Stepwise sequence changes in a nanobody directed at a DUF721 domain-containing protein

The target is a DUF721 domain-containing protein from Saezia sanguinis, possibly shown as one domain of it, with residues numbered sequentially along each chain: MKSRHPGARTVQQVLDQSPALTQLTARLQLSKQCLQAVLPLIAPAMRKAVHAGPVEFSTDTTPASGGETAAAPHAYWVLLADNAAVAAKLRQLQPLMLQSLGKTGISLQEIRIQVVPPTT
The binder is a nanobody, which begins as: QVQLQESGGGLVQPGGSLRLSCAASGSVSIIAIMGWYRQVPGKERELVATIADNGKTNFADSARGRFTISRGNAKNTVYLQMNNLKPEDTAVYYCWSISIENLLGSTWGQGTQVTVSS
All structures and binding effects described here were computed with a model, and none was measured.

The first variant carries A32Y in CDR1 and T50Y in CDR2 of the nanobody. In the starting design, which is the current lead, Ala32 rests against target Phe57 and Thr50 against target Pro73. Should both mutations be adopted, the target is expected to be held far more weakly, so the lead is unchanged. The model gives no reliable placement for either tyrosine. A plausible reason is size, since each small side chain is replaced by a bulky ring where the binder already sits close to the target.

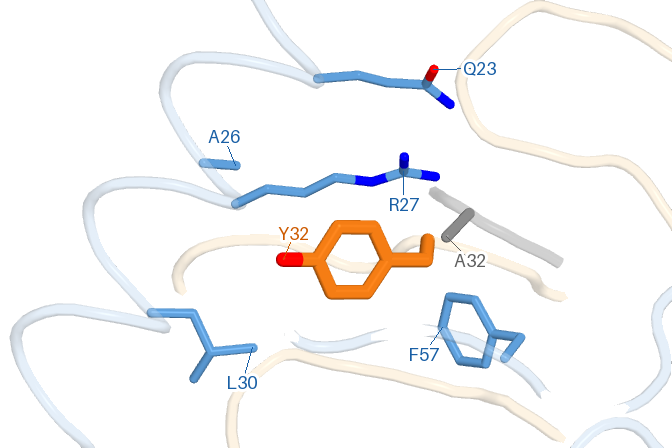
Close-up of A32Y, with the old side chain in gray, the new one in orange and target residues Gln23, Ala26, Arg27, Leu30 and Phe57 in blue. Throughout, dashed lines are the polar contacts of just the one model drawn; a bond that most other predictions lack is treated as absent in the text.

The next variant combines I31G in CDR1 with L104Y in CDR3. Ile31 only grazes target Gln23, whereas Leu104 is buried among Leu30, Val55, Phe57, Ala75 and Leu108 of the target. If you make this pair of mutations in the binder, predicted binding goes down sharply, and the lead stands. The new contacts cannot be read with confidence. Tyrosine is larger than leucine and carries a polar hydroxyl, which may suit this greasy site poorly, although the pair does not isolate that effect.

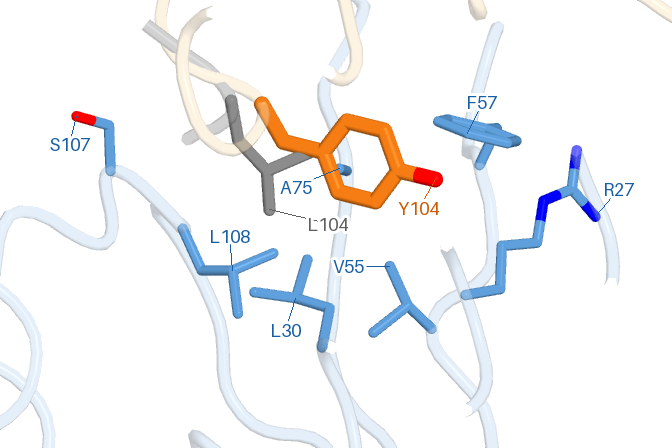
Close-up of L104Y beside target residues Arg27, Leu30, Val55, Phe57, Ala75, Ser107 and Leu108.

Position 104 changes again in a variant pairing I30F with L104Q. Ile30, in CDR1, lies against target Thr22 and Gln23, and Leu104 fills the same hydrophobic site as before. After these mutations, the binder is predicted to show a large loss in affinity relative to the current lead, which is kept. The interface is not modelled reliably enough to list new contacts. Glutamine's polar amide is probably a poor substitute for leucine among nonpolar neighbors.

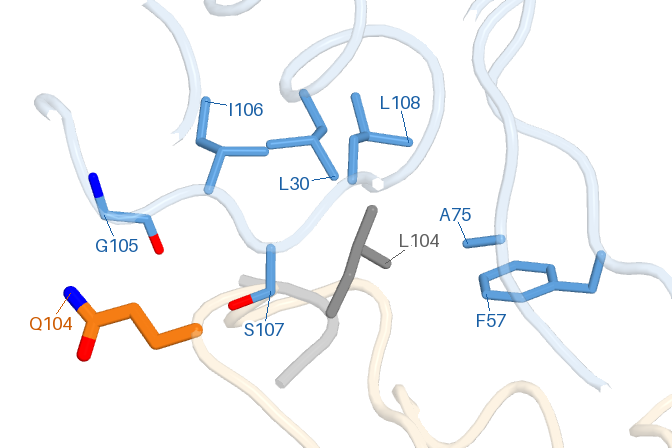
Close-up of L104Q, laid onto the earlier design's pose, with target residues Leu30, Phe57, Ala75, Gly105, Ile106, Ser107 and Leu108.

The following variant holds K56H in CDR2 and L103T in CDR3. Lys56 makes only marginal contact with target Thr59. Leu103 covers target Gly105 and Ile106, and its backbone hydrogen-bonds with the backbone of Ser107. According to the structural model, the pair strongly decreases binding to the target, and the lead does not change. No dependable pose accompanies the result. Threonine is smaller and more polar than leucine, so lost hydrophobic cover is a reasonable inference.

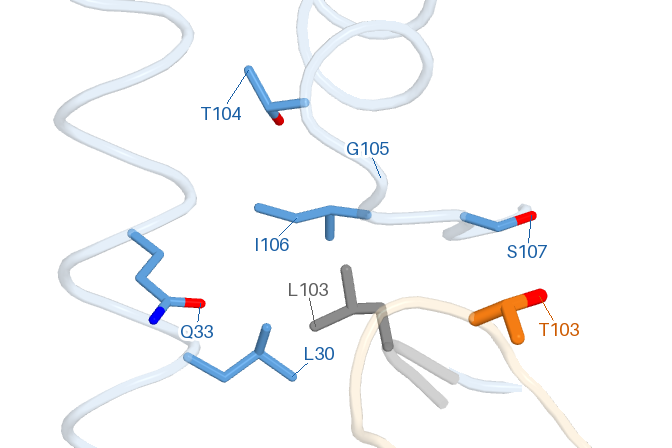
Close-up of L103T, with target residues Leu30, Gln33, Thr104, Gly105, Ile106 and Ser107.

I33T and I100L come next. Ile33 in CDR1 sits against target Phe57, and Ile100 in CDR3 against Ala26 and the side chain of Arg27. Relative to the current lead, this variant probably binds much worse, and it is set aside. Its contacts are too uncertain to interpret. Exchanging isoleucine for threonine removes nonpolar surface facing Phe57, which may contribute; I100L is a milder change, but its share remains unknown.

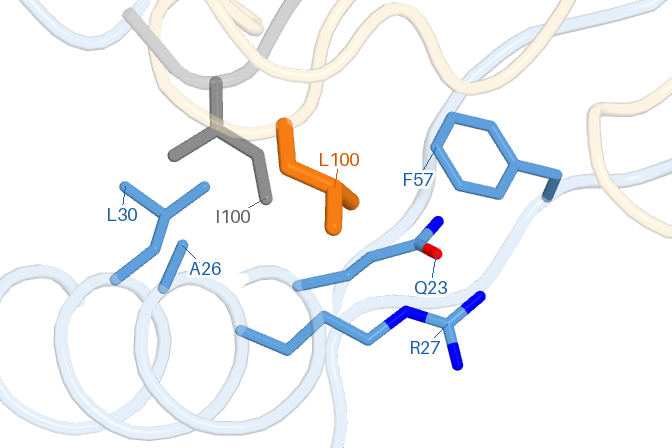
Close-up of I100L, with target residues Gln23, Ala26, Arg27, Leu30 and Phe57.

Another variant carries I30S and E101N. Ile30 lies against target Thr22 and Gln23, while Glu101 in CDR3 has no lasting contact with the target. Should these mutations be adopted, the target is expected to be held more weakly, and the lead remains. The modelled interface is again unreliable. Serine offers less hydrophobic surface than isoleucine, which may explain part of the loss.

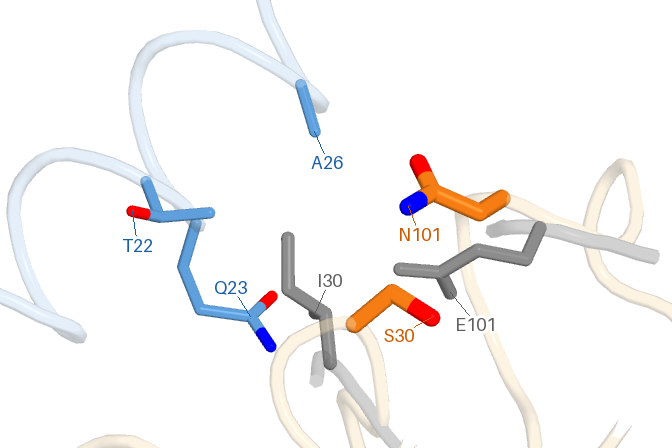
Close-up of I30S and E101N, with target residues Thr22, Gln23 and Ala26.

K56H returns, now alongside L104W. Lys56 remains marginal at target Thr59, and Leu104 still occupies the pocket formed by Leu30, Val55, Phe57, Ala75 and Leu108. If you make both mutations in this binder, predicted binding goes down sharply, so neither is carried forward. The model does not settle on a trustworthy arrangement. Tryptophan is nonpolar enough for such surroundings but much larger than leucine, so crowding is the likelier explanation.

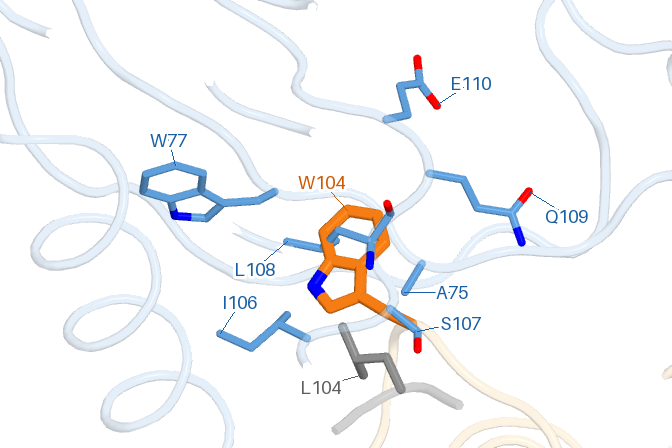
Close-up of L104W, laid onto the earlier design's pose, with target residues Ala75, Trp77, Ile106, Ser107, Leu108, Gln109 and Glu110.

The next pair is A52I in CDR2 and N102G in CDR3. Ala52 just reaches target Thr59, and Asn102 has no consistent target contact. After these mutations, the binder is predicted to show a gain in affinity over the current lead, and the variant becomes the new lead. Ile52 now covers target Phe57 and Thr59, and the unchanged Leu47 gains contact with Thr61. Gly102 still touches nothing consistently. The larger hydrophobic side chain at 52 is a likely source of the gain, though the pair leaves this unproven.

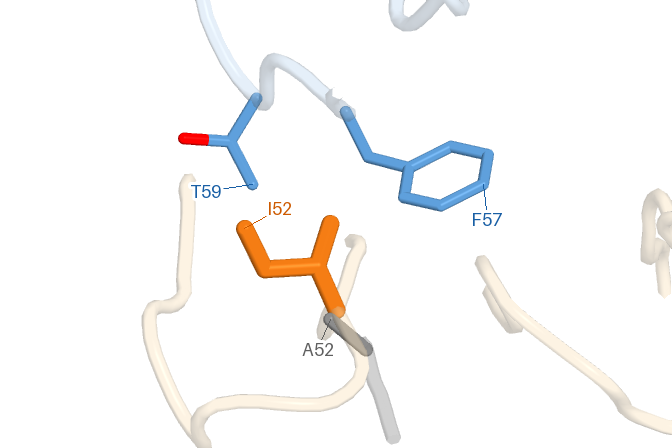
Close-up of A52I, with target residues Phe57 and Thr59.

On that lead, I31N and I33M are introduced in CDR1. Ile31 makes slight contact with target Gln23, and Ile33 lies against Phe57, Pro73 and His74. According to the structural model, the pair increases binding to the target, and both mutations are carried forward. The Asn31 side chain hydrogen-bonds to the backbone of Gln23 and to Arg27, while Met33 keeps its earlier neighbors and adds Thr59. Some contacts by Ile30, Ala32 and Leu103 disappear. A polar group near Gln23 and Arg27 plausibly helps, but the two mutations are not separated.

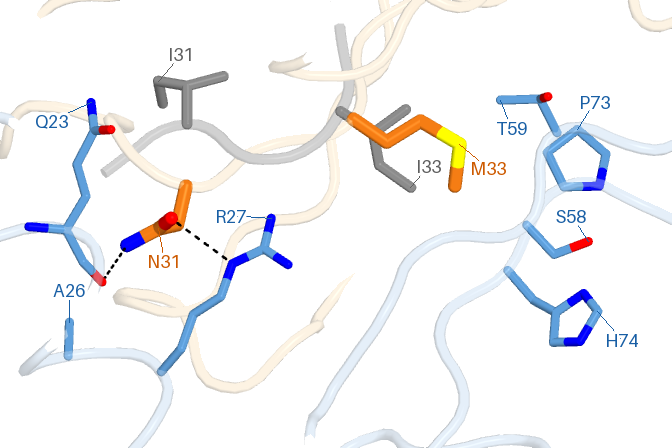
Close-up of I33M and I31N, with target residues Gln23, Ala26, Arg27, Ser58, Thr59, Pro73 and His74.

T50W and L103H form the next variant. Thr50 rests on target Pro73; Leu103 rests on Gly105 and keeps its backbone hydrogen bond with Ser107. Relative to the current lead, this variant probably binds much worse, and the lead is retained. No new contact can be assigned with confidence. Tryptophan is far bulkier than threonine, and histidine is more polar than leucine; either could disturb the fit.

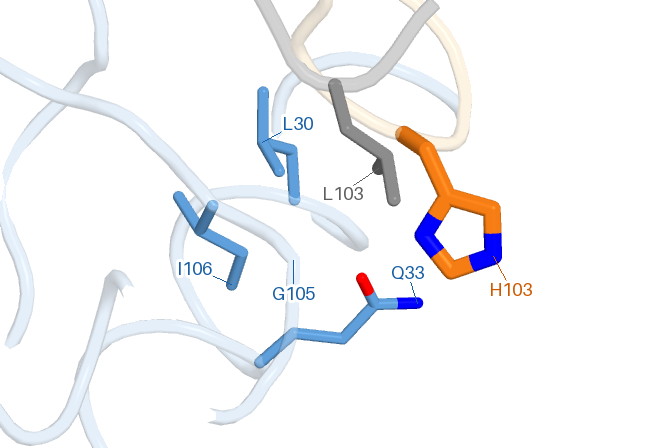
Close-up of L103H, with target residues Leu30, Gln33, Gly105 and Ile106.

I30F now reappears with F59I in CDR2. Ile30 contacts target Gln23, and Phe59 makes no stable contact with the target. Should both mutations be adopted, the target is expected to be held about equally tightly, and the lead is left as it is. Phe30 still lies against Gln23, and Ile59 remains without a partner. One hydrophobic side chain replaces another at each site, which fits the small effect.

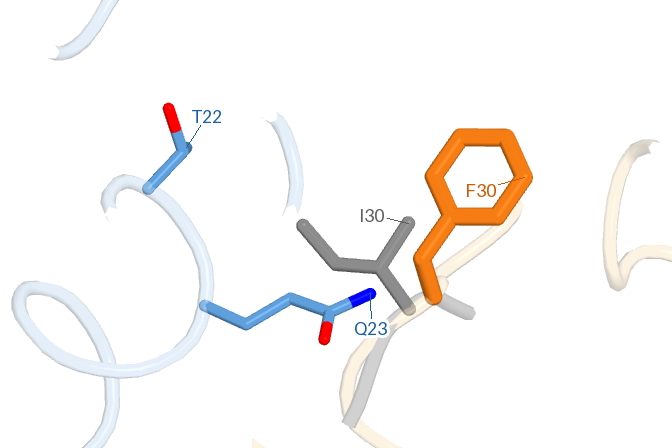
Close-up of I30F, with target residues Thr22 and Gln23.

Two neighboring CDR2 positions change in the variant with T50V and I52K. Thr50 contacts target Pro73, and Ile52 contacts Phe57. If you make these mutations in the binder, predicted binding goes up, and the variant becomes the current lead. Val50 touches both Thr59 and Pro73. The Lys52 side chain hydrogen-bonds to the backbone of Phe57 and lies along Phe57 and Thr59, while Asn58 gains contact with Thr61. Valine's nonpolar character suits Pro73, a likely but unisolated contribution.

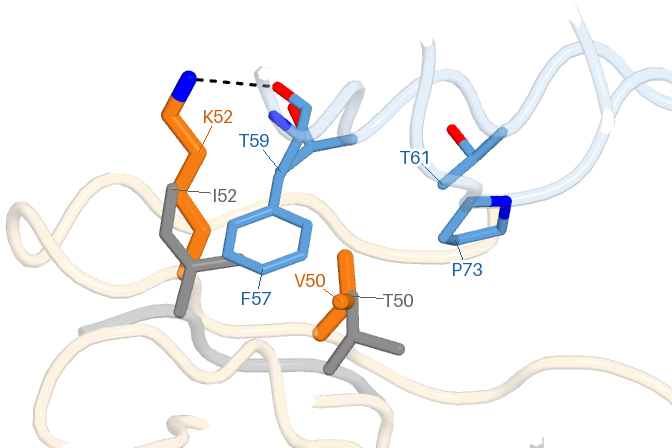
Close-up of I52K and T50V, with target residues Phe57, Thr59, Thr61 and Pro73.

S29N in CDR1 is then combined with G105Y in CDR3. Ser29 and Gly105 of the binder make only slight contact, with target Gln23 and Ser107 respectively. After these mutations, the binder is predicted to show a large loss in affinity relative to the current lead, which is kept. Asn29 gains contacts with Pro19, Thr22 and Gln23, including a hydrogen bond from its backbone to Gln23. However, Ile30 loses its contact and backbone hydrogen bond to Gln23, Asn31 loses its hydrogen bond to the Gln23 backbone, and Tyr105 finds no stable partner. The new contacts may simply displace better ones.

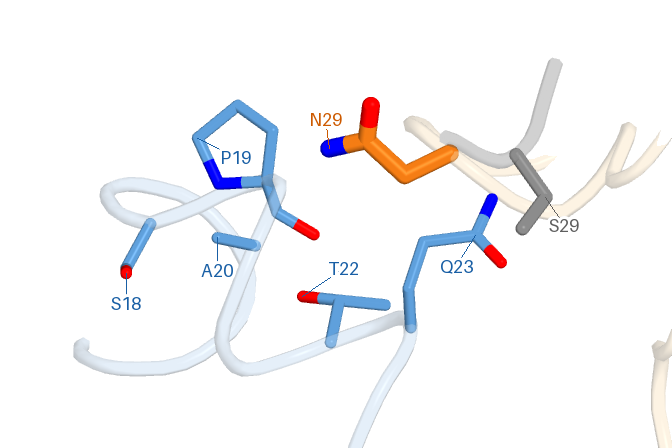
Close-up of S29N, with target residues Ser18, Pro19, Ala20, Thr22 and Gln23.

The variant with K52A and G102N restores the starting residues at both positions. Lys52 hydrogen-bonds to the Phe57 backbone and lies against Phe57 and Thr59; Gly102 has no consistent contact. According to the structural model, the pair leaves binding to the target essentially unaffected, and the lead does not change. Ala52 scarcely reaches Phe57 and Thr59, and Asn102 remains unengaged. The lost lysine contacts do not account for this parity, unless they contribute little or G102N compensates.

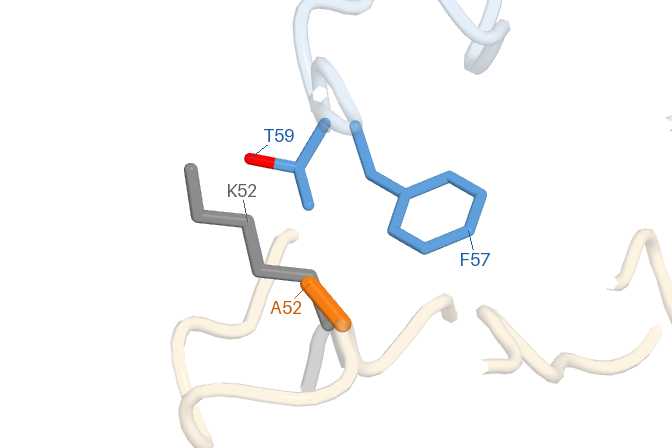
Close-up of K52A, with target residues Phe57 and Thr59.

L103M and L104R alter adjacent CDR3 leucines. Leu103 touches target Gly105 and pairs backbone to backbone with Ser107, while Leu104 is enclosed by Leu30, Val55, Ala75 and Leu108. Relative to the current lead, this variant probably binds much worse, and neither mutation is kept. Met103 shifts to Leu30 without the Ser107 hydrogen bond, and Arg104 has no stable target contact. A positive charge is poorly suited to a nonpolar pocket, which probably matters here.

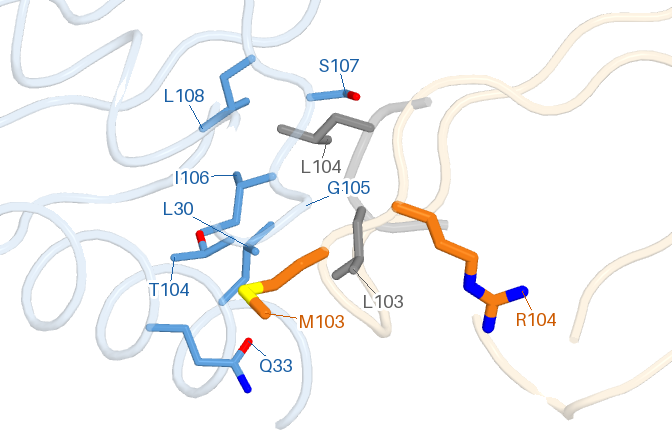
Close-up of L103M and L104R, with target residues Leu30, Gln33, Thr104, Gly105, Ile106, Ser107 and Leu108.

The CDR1 mutations V28I and N31I are tested together. The backbone of Val28 hydrogen-bonds to target Gln23, and the Asn31 side chain hydrogen-bonds to the Gln23 backbone and to Arg27. Should both mutations be adopted, the target is expected to be held more weakly, and the lead stays in place. Ile28 loses its contact, Ile31 only skims Gln23, and Ile30 also loses its backbone hydrogen bond there. Isoleucine's side chain cannot replace the hydrogen bonds of asparagine, a probable part of the loss.

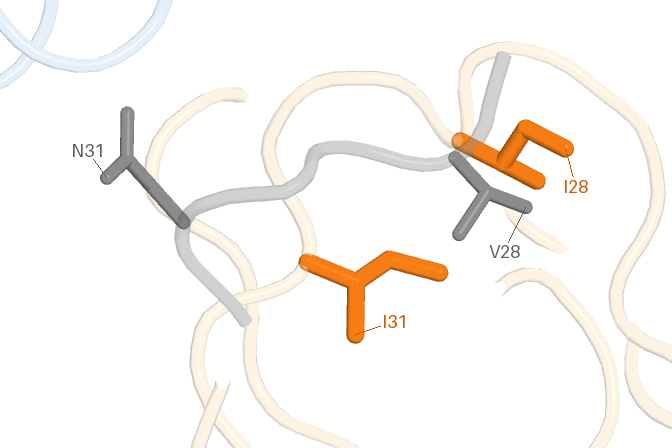
Close-up of N31I and V28I, with the old binder laid onto the new pose and no target residue close enough to be drawn.

M33Y is paired with W96M in CDR3. Met33 contacts target Phe57, Ser58, Pro73 and His74, and Trp96 lies against Pro73. If you make both mutations in this binder, predicted binding goes down sharply, and the lead is retained. Tyr33 keeps Phe57 and Pro73 and its side chain hydrogen-bonds to the Ser58 backbone, but it loses His74. Met96 has no stable contact. Losing tryptophan's broad aromatic surface beside Pro73 may outweigh the added hydrogen bond.

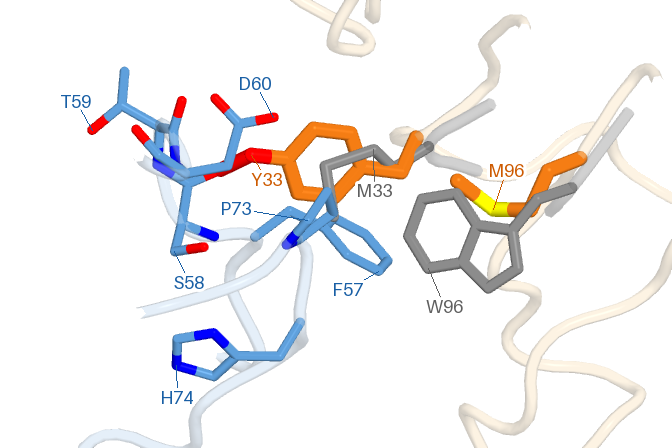
Close-up of M33Y and W96M, with target residues Phe57, Ser58, Thr59, Asp60, Pro73 and His74.

The best design overall is therefore the lead established by T50V and I52K. Relative to the start it carries I31N, I33M, T50V, A52K and N102G, and it is predicted to bind far better, with moderate confidence in its interface: QVQLQESGGGLVQPGGSLRLSCAASGSVSINAMMGWYRQVPGKERELVAVIKDNGKTNFADSARGRFTISRGNAKNTVYLQMNNLKPEDTAVYYCWSISIEGLLGSTWGQGTQVTVSS

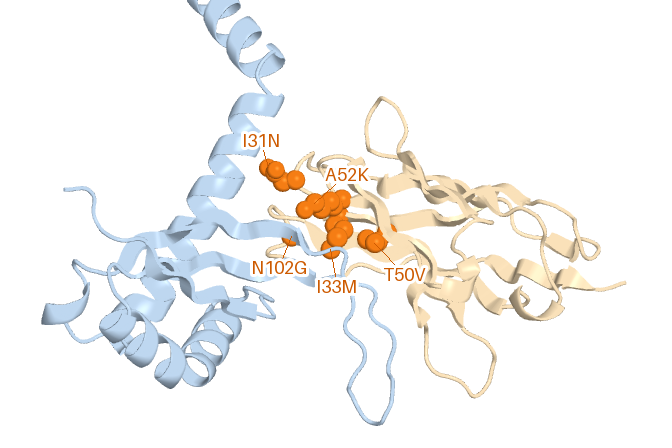
The whole final complex, with the target in pale blue, the binder in pale orange and the side chains that differ from the start as orange spheres.

Taken together, the predictions favor a binder that presents a compact hydrophobic CDR3 to this target. Leu104 belongs among target Leu30, Val55, Ala75 and Leu108: tyrosine, glutamine, tryptophan and arginine there all occur in strongly weakened pairs, so polar, charged or oversized replacements are best avoided. Leu103 also merits keeping, since threonine, histidine and methionine fare no better, though always with a second mutation present. Trp96 appears useful beside Pro73, with the same reservation.

In CDR1, position 31 favors a polar side chain able to hydrogen-bond near Gln23 and Arg27; asparagine fits, while glycine and isoleucine appear only in losing pairs. Position 30 accepts isoleucine or phenylalanine, whereas serine is doubtful. Position 33 favors methionine over threonine or tyrosine, again without isolated proof. In CDR2, position 50 favors a small nonpolar residue such as valine against Pro73, and large aromatic rings look risky. Asp53, never varied, forms a modelled salt bridge with Arg27 and is sensibly retained. Position 52 seems tolerant: lysine makes more contacts than alanine, yet exchanging them, together with a change at 102, makes little predicted difference.